Researcher: A leucine lodged between two cysteines marks the site on this target, a bacterial HMA domain-containing protein.

The target sequence is: MNKILSILLLASMAFANQNFVIKVEGMHCPLCTAMVRKALLNVDGVISAKASLHDKTARVETKDGVSEKQLLDAVATTGYTGEIVK

The starting minibinder, 66 residues long, is: SPPAREAIEAVFRRSFRAFEAGANKPPSEEAREMFEEFMREILPKLLERGPSSPEEVVRLMEEENQ

A model of the two together, with the target as the first chain:
């Protein structure tokens, strides 16, 4: 009985989506934002990514379990440096 | 059309300079290749829309990043 309850609790931990805001100061052009967006979308578990040139941020929605490190590493593959905001 | 192509080329040239200047260290060859691939991918979409100014090109590119 306790094992079944534990399994159900673990399954329920996968239902909360996460939202991240990543500041990428180096994004100065629309193609730069597209490149960062595509790199983030390639991370397993990322649901959506939107990059804004206006405030130089990428807003990322993910499944539970995606870490800040995974997202920042993805941004780093583009040659830019990201920083998690909050 | 020639006006659309001129506007797109102006924005692409400006974007390439910004890409190189914006990184904390020189972009890797992989990052440059990704940037060039995106330029090639977006070009036909921009030509289809027919922008007449660099400002319109920028607006259209931002729409694609939604």
């Amino acid at each position: 009985m306790n094992k079944i309850l534990s399994i159900l609790l673990l399954a329920s931990m996968a239902f909360a989506n996460q939202n991240f805001v990543i500041k990428v100061e180096g994004m100065h052009c629309p193609l730069c934002t597209a490149m960062v967006r595509k790199a983030l979308l390639n991370v397993d578990g990322v649901i959506s990514a939107k990059a804004s040139l206006h405030d130089k941020t990428a807003r990322v929605e993910t499944k539970d379990g995606v870490s800040e490190k995974q997202l920042l590493d993805a941004v780093a593959t583009t040659g830019y440096t990201g920083e998690i905001v909050k | 059309s020639p006006p659309a192509r001129e506007a797109i080329e102006a924005v692409f040239r400006r974007s390439f300079r910004a890409f190189e200047a914006g990184a904390n260290k020189p972009p890797s060859e992989e990052a440059r290749e990704m940037f060039e691939e995106f330029m090639r991918e977006i070009l036909p979409k921009l030509l289809e829309r027919g922008p007449s100014s660099p400002e319109e090109v920028v607006r259209l590119m931002e729409e694609e990043n939604q």

How do they meet?

Modeller: That leucine, target Leu31, touches binder Phe12 and Ser15 in helix 1, Phe35 and Met39 in helix 2, and Met61 in helix 3. All structures and outcomes here are computed predictions, not experimental measurements. Each trial mutates the best design so far, the parent, and is compared with it.

Researcher: What does E41S do in helix 2?

Modeller: The modelled interaction gets weaker. Binder Glu41 forms a salt bridge with target Lys38, which a short, neutral serine cannot replace. That loss is a plausible cause, though the mutant has no reliable predicted placement.

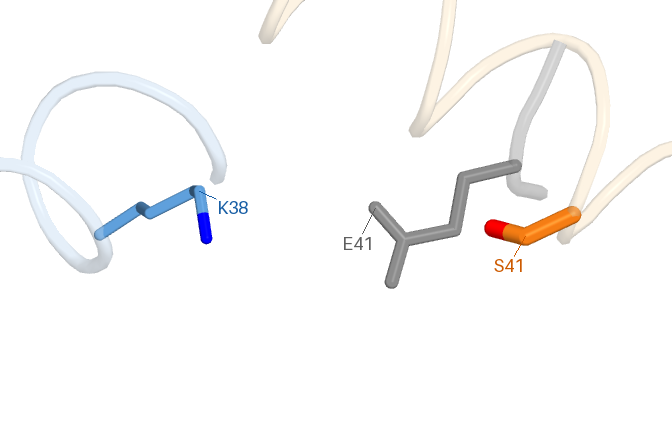
E41S beside target Lys38, with the old side chain gray, the new one orange and target residues blue. Dashes in these pictures mark polar contacts in a single prediction; the text counts only contacts that most of the models share.

Researcher: And A18V/F38Y, in helices 1 and 2?

Modeller: Predicted binding is about unchanged. Binder position 18 trades target His28 for Cys29, while the tyrosine keeps phenylalanine's contacts with target Ala34 and Lys38 and adds Leu31. Other contacts appear, but binder Phe12 leaves target Leu31, so gains and losses may cancel.

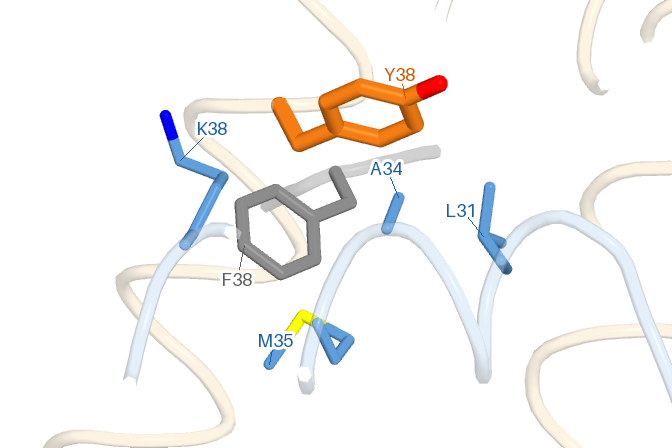
F38Y with target Leu31, Ala34, Met35 and Lys38.

Researcher: What about Q66E, at the binder's tail?

Modeller: It makes little difference to the modelled interaction. The glutamine only grazes target Ala49 and Lys50, and the mutant's placement is too uncertain to say what glutamate does.

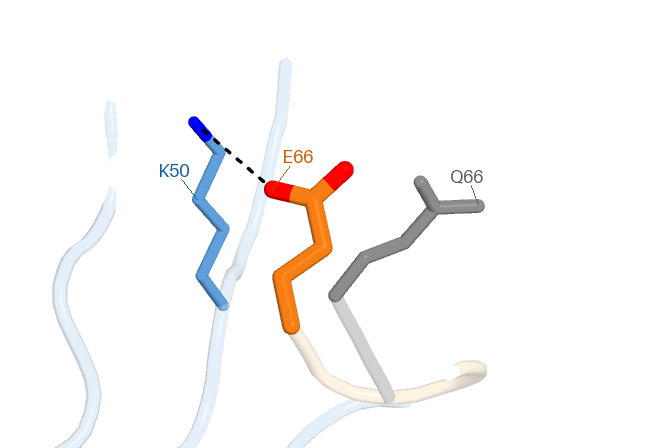
Q66E with target Lys50.

Researcher: How does F38L fare in helix 2?

Modeller: The modelled interaction gets stronger, and this becomes the parent. Leucine retains target Ala34 and Lys38 and also reaches Met35, while binder Gln66 gains a hydrogen bond to the target's Ala51 backbone. A branched aliphatic side chain may fit this helical surface better than an aromatic ring.

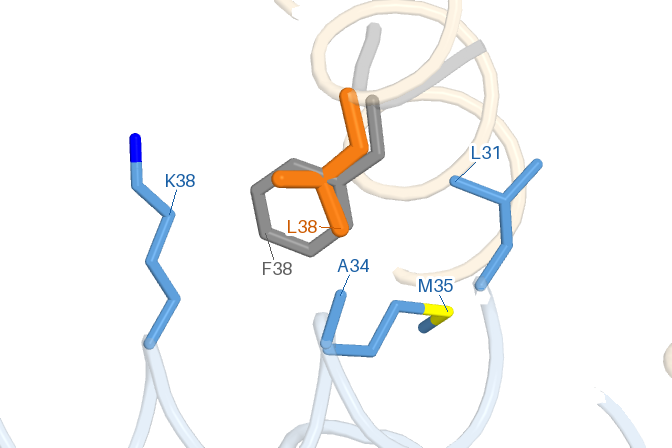
F38L with target Leu31, Ala34, Met35 and Lys38.

Researcher: What comes of F35M/M39Y in the same helix?

Modeller: Computed binding stays level, so neither is kept. Methionine covers target Leu31 and Met35 as binder Phe35 does, but the tyrosine lacks binder Met39's contact with Leu31. Binder Met61 also leaves that leucine, while new packing on target Tyr80 and Lys38 may compensate.

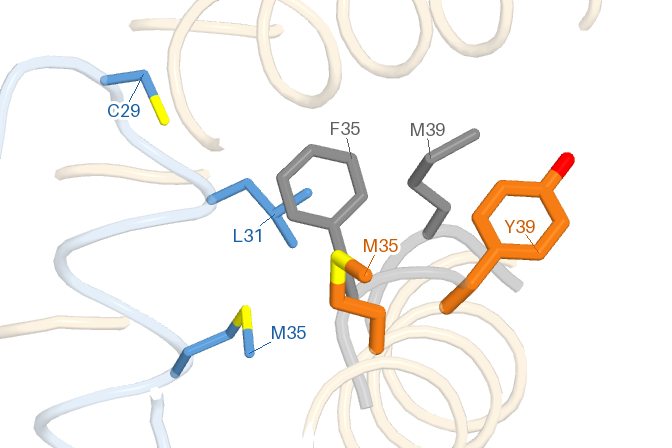
F35M/M39Y with target Cys29, Leu31 and Met35.

Researcher: And A31T/Q66H, in helix 2 and the tail?

Modeller: Together they weaken the modelled interaction. In the parent, Ala31 skims target Met35, Thr77 and Thr78, and Gln66 bonds to the target's Ala51 backbone. The mutant cannot be placed with confidence, and neither mutation can be blamed alone.

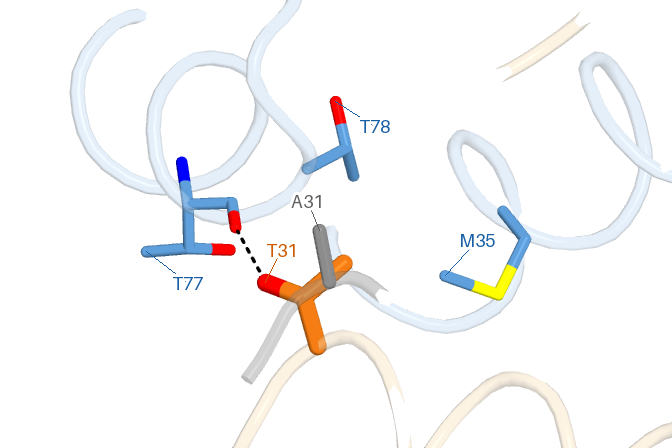
A31T with target Met35, Thr77 and Thr78.

Researcher: What happens with S15N in helix 1?

Modeller: A stronger modelled interaction makes it the new parent. Asparagine preserves serine's packing against target Cys29 and Leu31 and adds a hydrogen bond to the Leu31 backbone, probably because its amide reaches farther than the hydroxyl. Binder Phe19 also picks up target Tyr80, and binder Glu62 meets target Pro30.

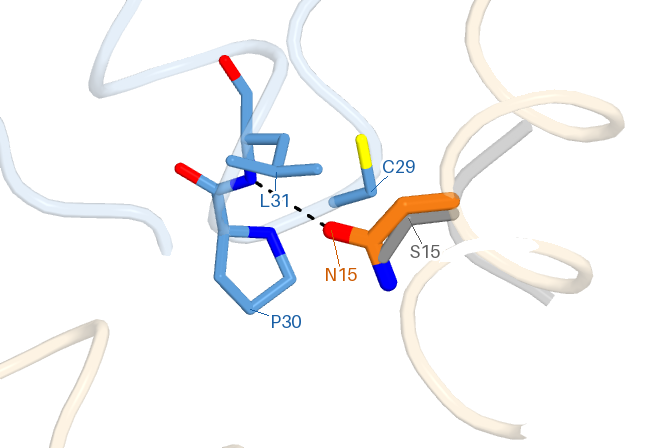
S15N with target Cys29, Pro30 and Leu31.

Researcher: How about E62D/N65D in helix 3?

Modeller: Predicted binding gets weaker. Binder position 62 loses target Pro30. Binder Asp65 keeps the hydrogen bond to target Thr33 and gains a salt bridge with Arg37, but the bonds to the target backbone at Pro30 and Ala51 disappear. Unlike asparagine, aspartate's side chain cannot donate to a backbone carbonyl, which may explain part of the result.

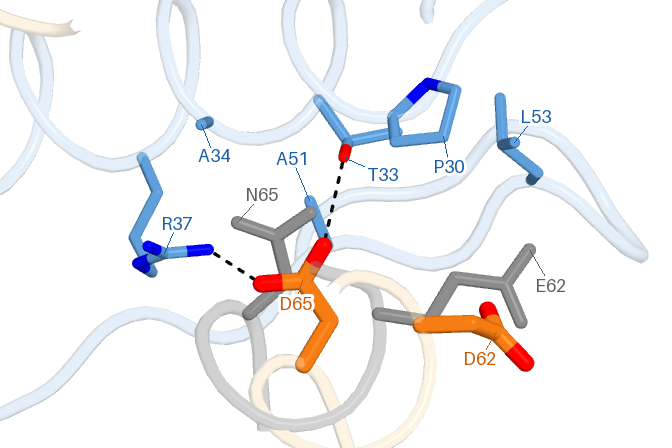
E62D/N65D with target Pro30, Thr33, Ala34, Arg37, Ala51 and Leu53.

Researcher: Does A18S in helix 1 change anything?

Modeller: The modelled interaction holds steady, and the parent stays. Serine rests against target Cys29 just as alanine does, with no new hydrogen bond from its hydroxyl. Binder Gln66 loses its bond to target Ala51 at no evident cost.

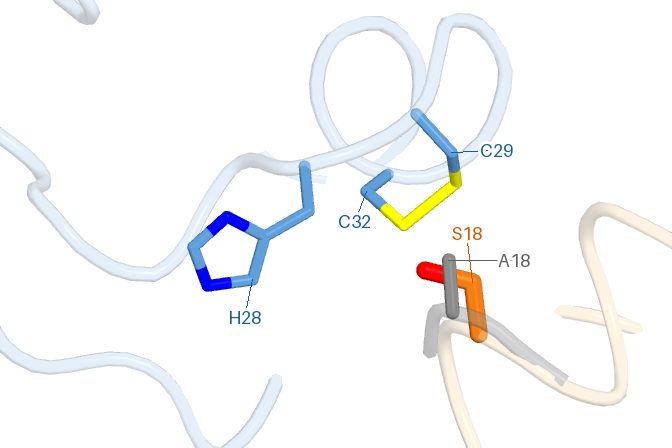
A18S with target His28, Cys29 and Cys32.

Researcher: What of A23L, in the loop after helix 1?

Modeller: The modelled interaction gets much stronger, and the mutation is carried forward. Alanine has no consistent partner, whereas leucine lies against target Gly79 and Tyr80, plausibly burying nonpolar surface that a methyl group cannot reach. Binder Glu37 also gains a salt bridge with target Lys38. The gain comes despite losing the hydrogen bonds to target Ala51 and binder Met39's contact with target Leu31.

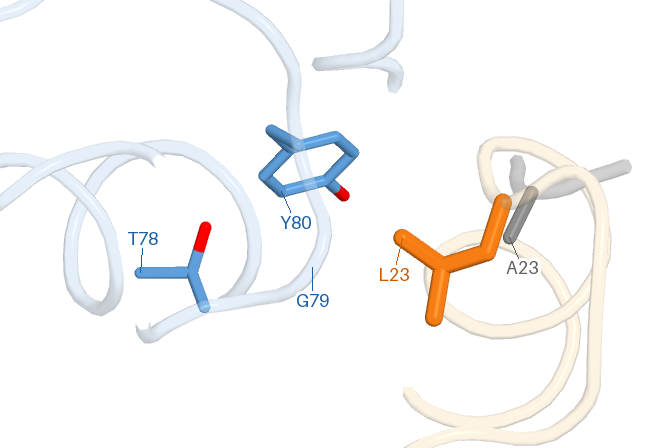
A23L with target Thr78, Gly79 and Tyr80.

Researcher: And A31R in helix 2?

Modeller: Computed binding becomes much weaker. Arginine touches target Thr78, as the parent's alanine does, while binder Glu37 loses its salt bridge and a backbone bond to target Ala51 returns. A long, charged side chain may be hard to accommodate here.

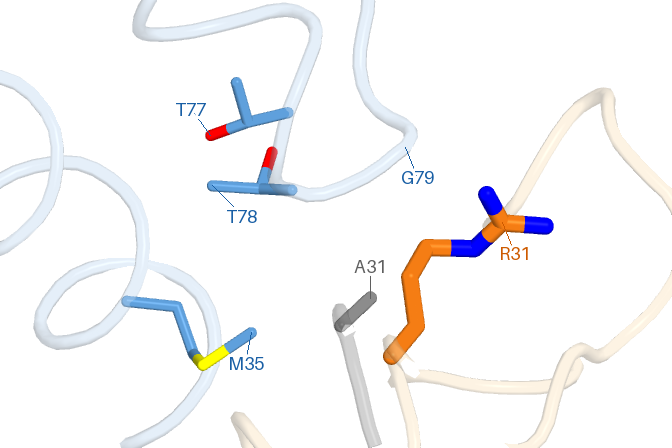
A31R with target Met35, Thr77, Thr78 and Gly79.

Researcher: What does A31I do at that position?

Modeller: It too greatly weakens the modelled interaction. Isoleucine still meets target Thr78, but helix 1 contacts rearrange: binder Phe16 replaces Phe12 on target Leu31, and binder Asn15 loses its hydrogen bond. Since charged and nonpolar replacements both suffer, bulk is the likelier problem.

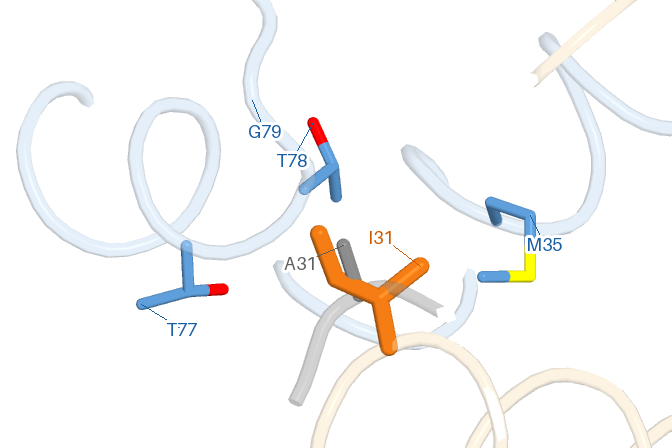
A31I with target Met35, Thr77, Thr78 and Gly79.

Researcher: How does A18I/V58D, in helices 1 and 3, turn out?

Modeller: The pair strengthens the modelled interaction, and both join the parent. Isoleucine keeps alanine's contact with target Cys29 and extends to His28. Binder Val58 only brushes target Pro30, and aspartate finds no lasting partner. The added packing is an appealing explanation, but this trial cannot separate the mutations.

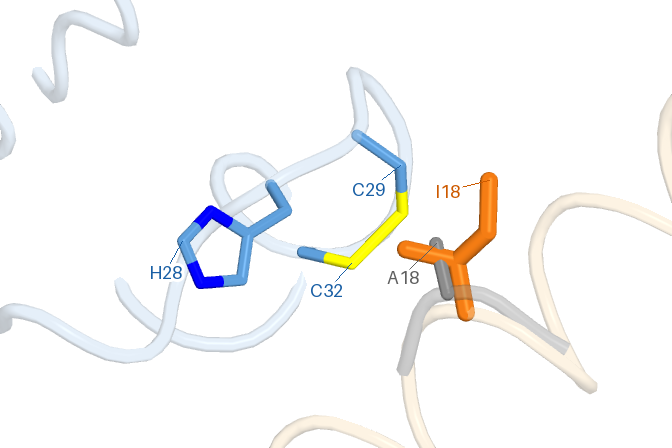
A18I with target His28, Cys29 and Cys32.

Researcher: What about I42M in helix 2?

Modeller: Predicted strength is much the same, so isoleucine stays. Methionine turns a glancing contact with target Leu31 into proper packing, and helix 3 adds contacts with target Thr33, Ala34 and Leu53. The contacts don't explain why no benefit follows.

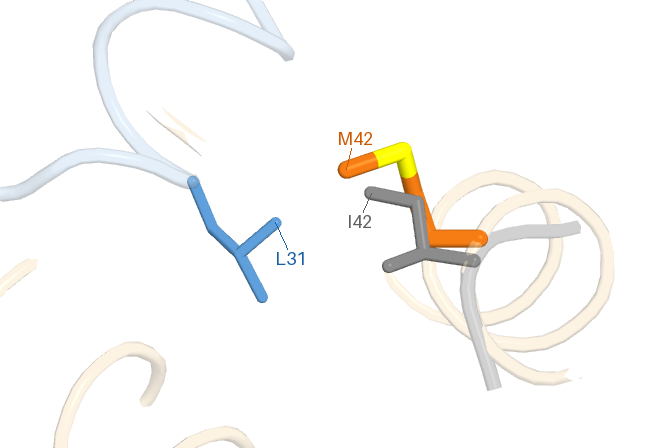
I42M with target Leu31.

Researcher: And L23Y/N65L, in the loop and helix 3?

Modeller: The modelled interaction comes out far weaker. Tyrosine keeps target Gly79 and Tyr80 and adds a hydrogen bond to the Thr78 backbone, but binder Phe19 loses target Tyr80. Binder Leu65 packs against target Pro30, Leu31 and Ala34, giving up asparagine's hydrogen bonds to Pro30 and Thr33. Either the lost bonds or the disturbed packing could be responsible.

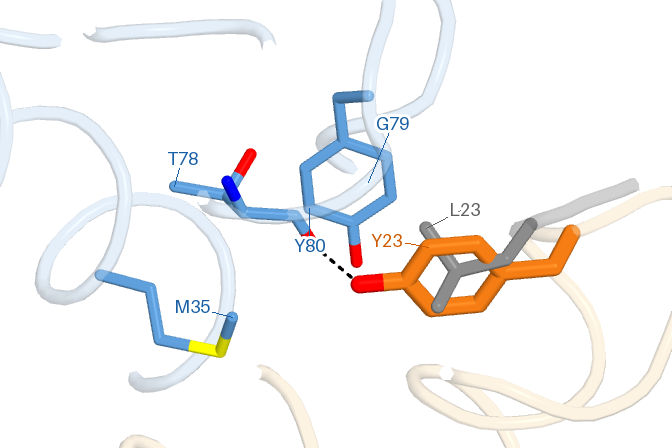
L23Y with target Met35, Thr78, Gly79 and Tyr80.

Researcher: What follows from F19L/M61R, in helices 1 and 3?

Modeller: Predicted binding weakens sharply, with no dependable arrangement for the complex. The parent's Phe19 lies against target Met35 and Tyr80, and its Met61 against target Pro30 and Leu31. Shrinking one and charging the other may spoil both nonpolar patches, though their separate effects are unknown.

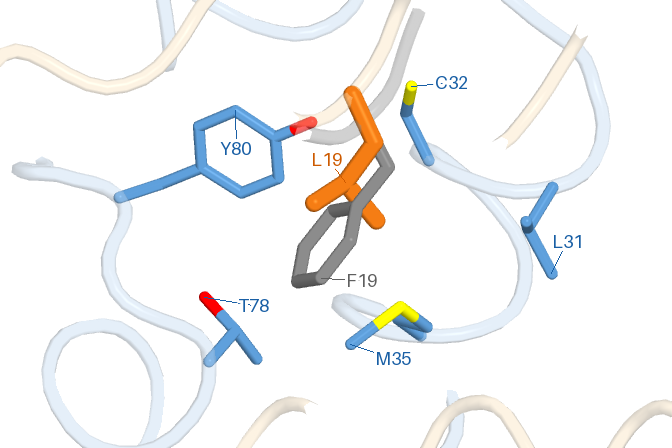
F19L with target Leu31, Cys32, Met35, Thr78 and Tyr80.

Researcher: How about I18L/E30Q, in helices 1 and 2?

Modeller: There is no real change in the modelled interaction, and neither is kept. Leucine holds target Cys29 but not His28, which cautions against crediting too much to that histidine contact. Binder position 30 only skirts target Thr77 with either side chain.

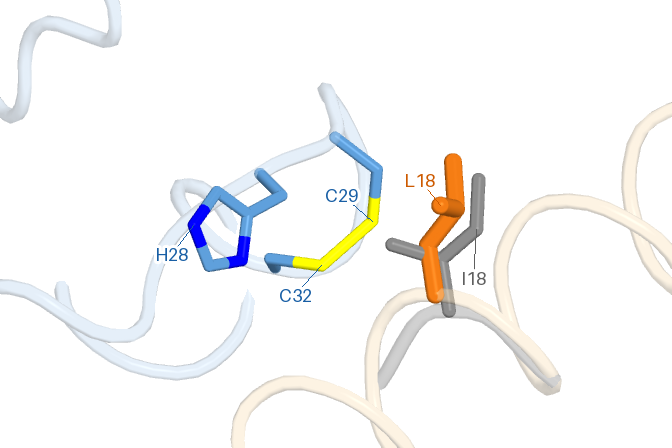
I18L with target His28, Cys29 and Cys32.

Researcher: What does L38K do in helix 2?

Modeller: It makes the modelled interaction much weaker. The new lysine keeps target Ala34 and Met35 but loses leucine's contacts with target Leu31 and Lys38. Binder Met34 and Glu37 also stop packing against that target lysine. A positive charge is probably unwelcome on a nonpolar patch beside another positive charge.

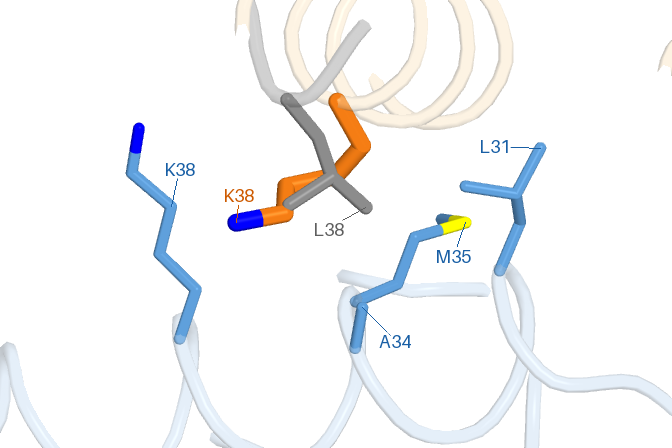
L38K with target Leu31, Ala34, Met35 and Lys38.

Researcher: Which design is best overall?

Modeller: The one carrying S15N/A18I/A23L/F38L/V58D. Its modelled interaction is much stronger than the starting design's, and its interface is confidently predicted.

Its sequence is: SPPAREAIEAVFRRNFRIFEAGLNKPPSEEAREMFEELMREILPKLLERGPSSPEEVDRLMEEENQ

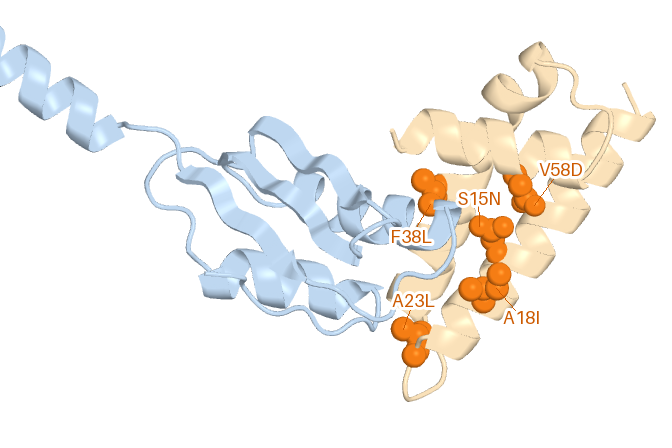
The whole final complex, with the target pale blue, the binder pale orange and side chains that differ from the start as orange spheres.

Researcher: So what does this target want from a binder?

Modeller: The predictions favor nonpolar cover over target Leu31 and Met35, supplied by binder Phe12, Phe19, Met34, Phe35, Leu38 and Met61. At binder position 38, leucine is preferred to phenylalanine and strongly preferred to lysine. The clearest gain comes from binder Leu23 reaching target Gly79 and Tyr80. Binder position 18, beside target Cys29, is more tolerant, with isoleucine or leucine both fitting.

Around that core, they favor amides that can bond to the target backbone: binder Asn15 to target Leu31, and binder Asn65 to target Pro30, with a further bond to Thr33. Acidic side chains at binder positions 37 and 41 pair with target Lys38.

They disfavor bulk at binder position 31, where alanine fits against target Thr78, and replacing binder Glu41 with serine. Changes to binder Phe19, Met61 or Asn65 also look risky, although that evidence comes only from paired mutations.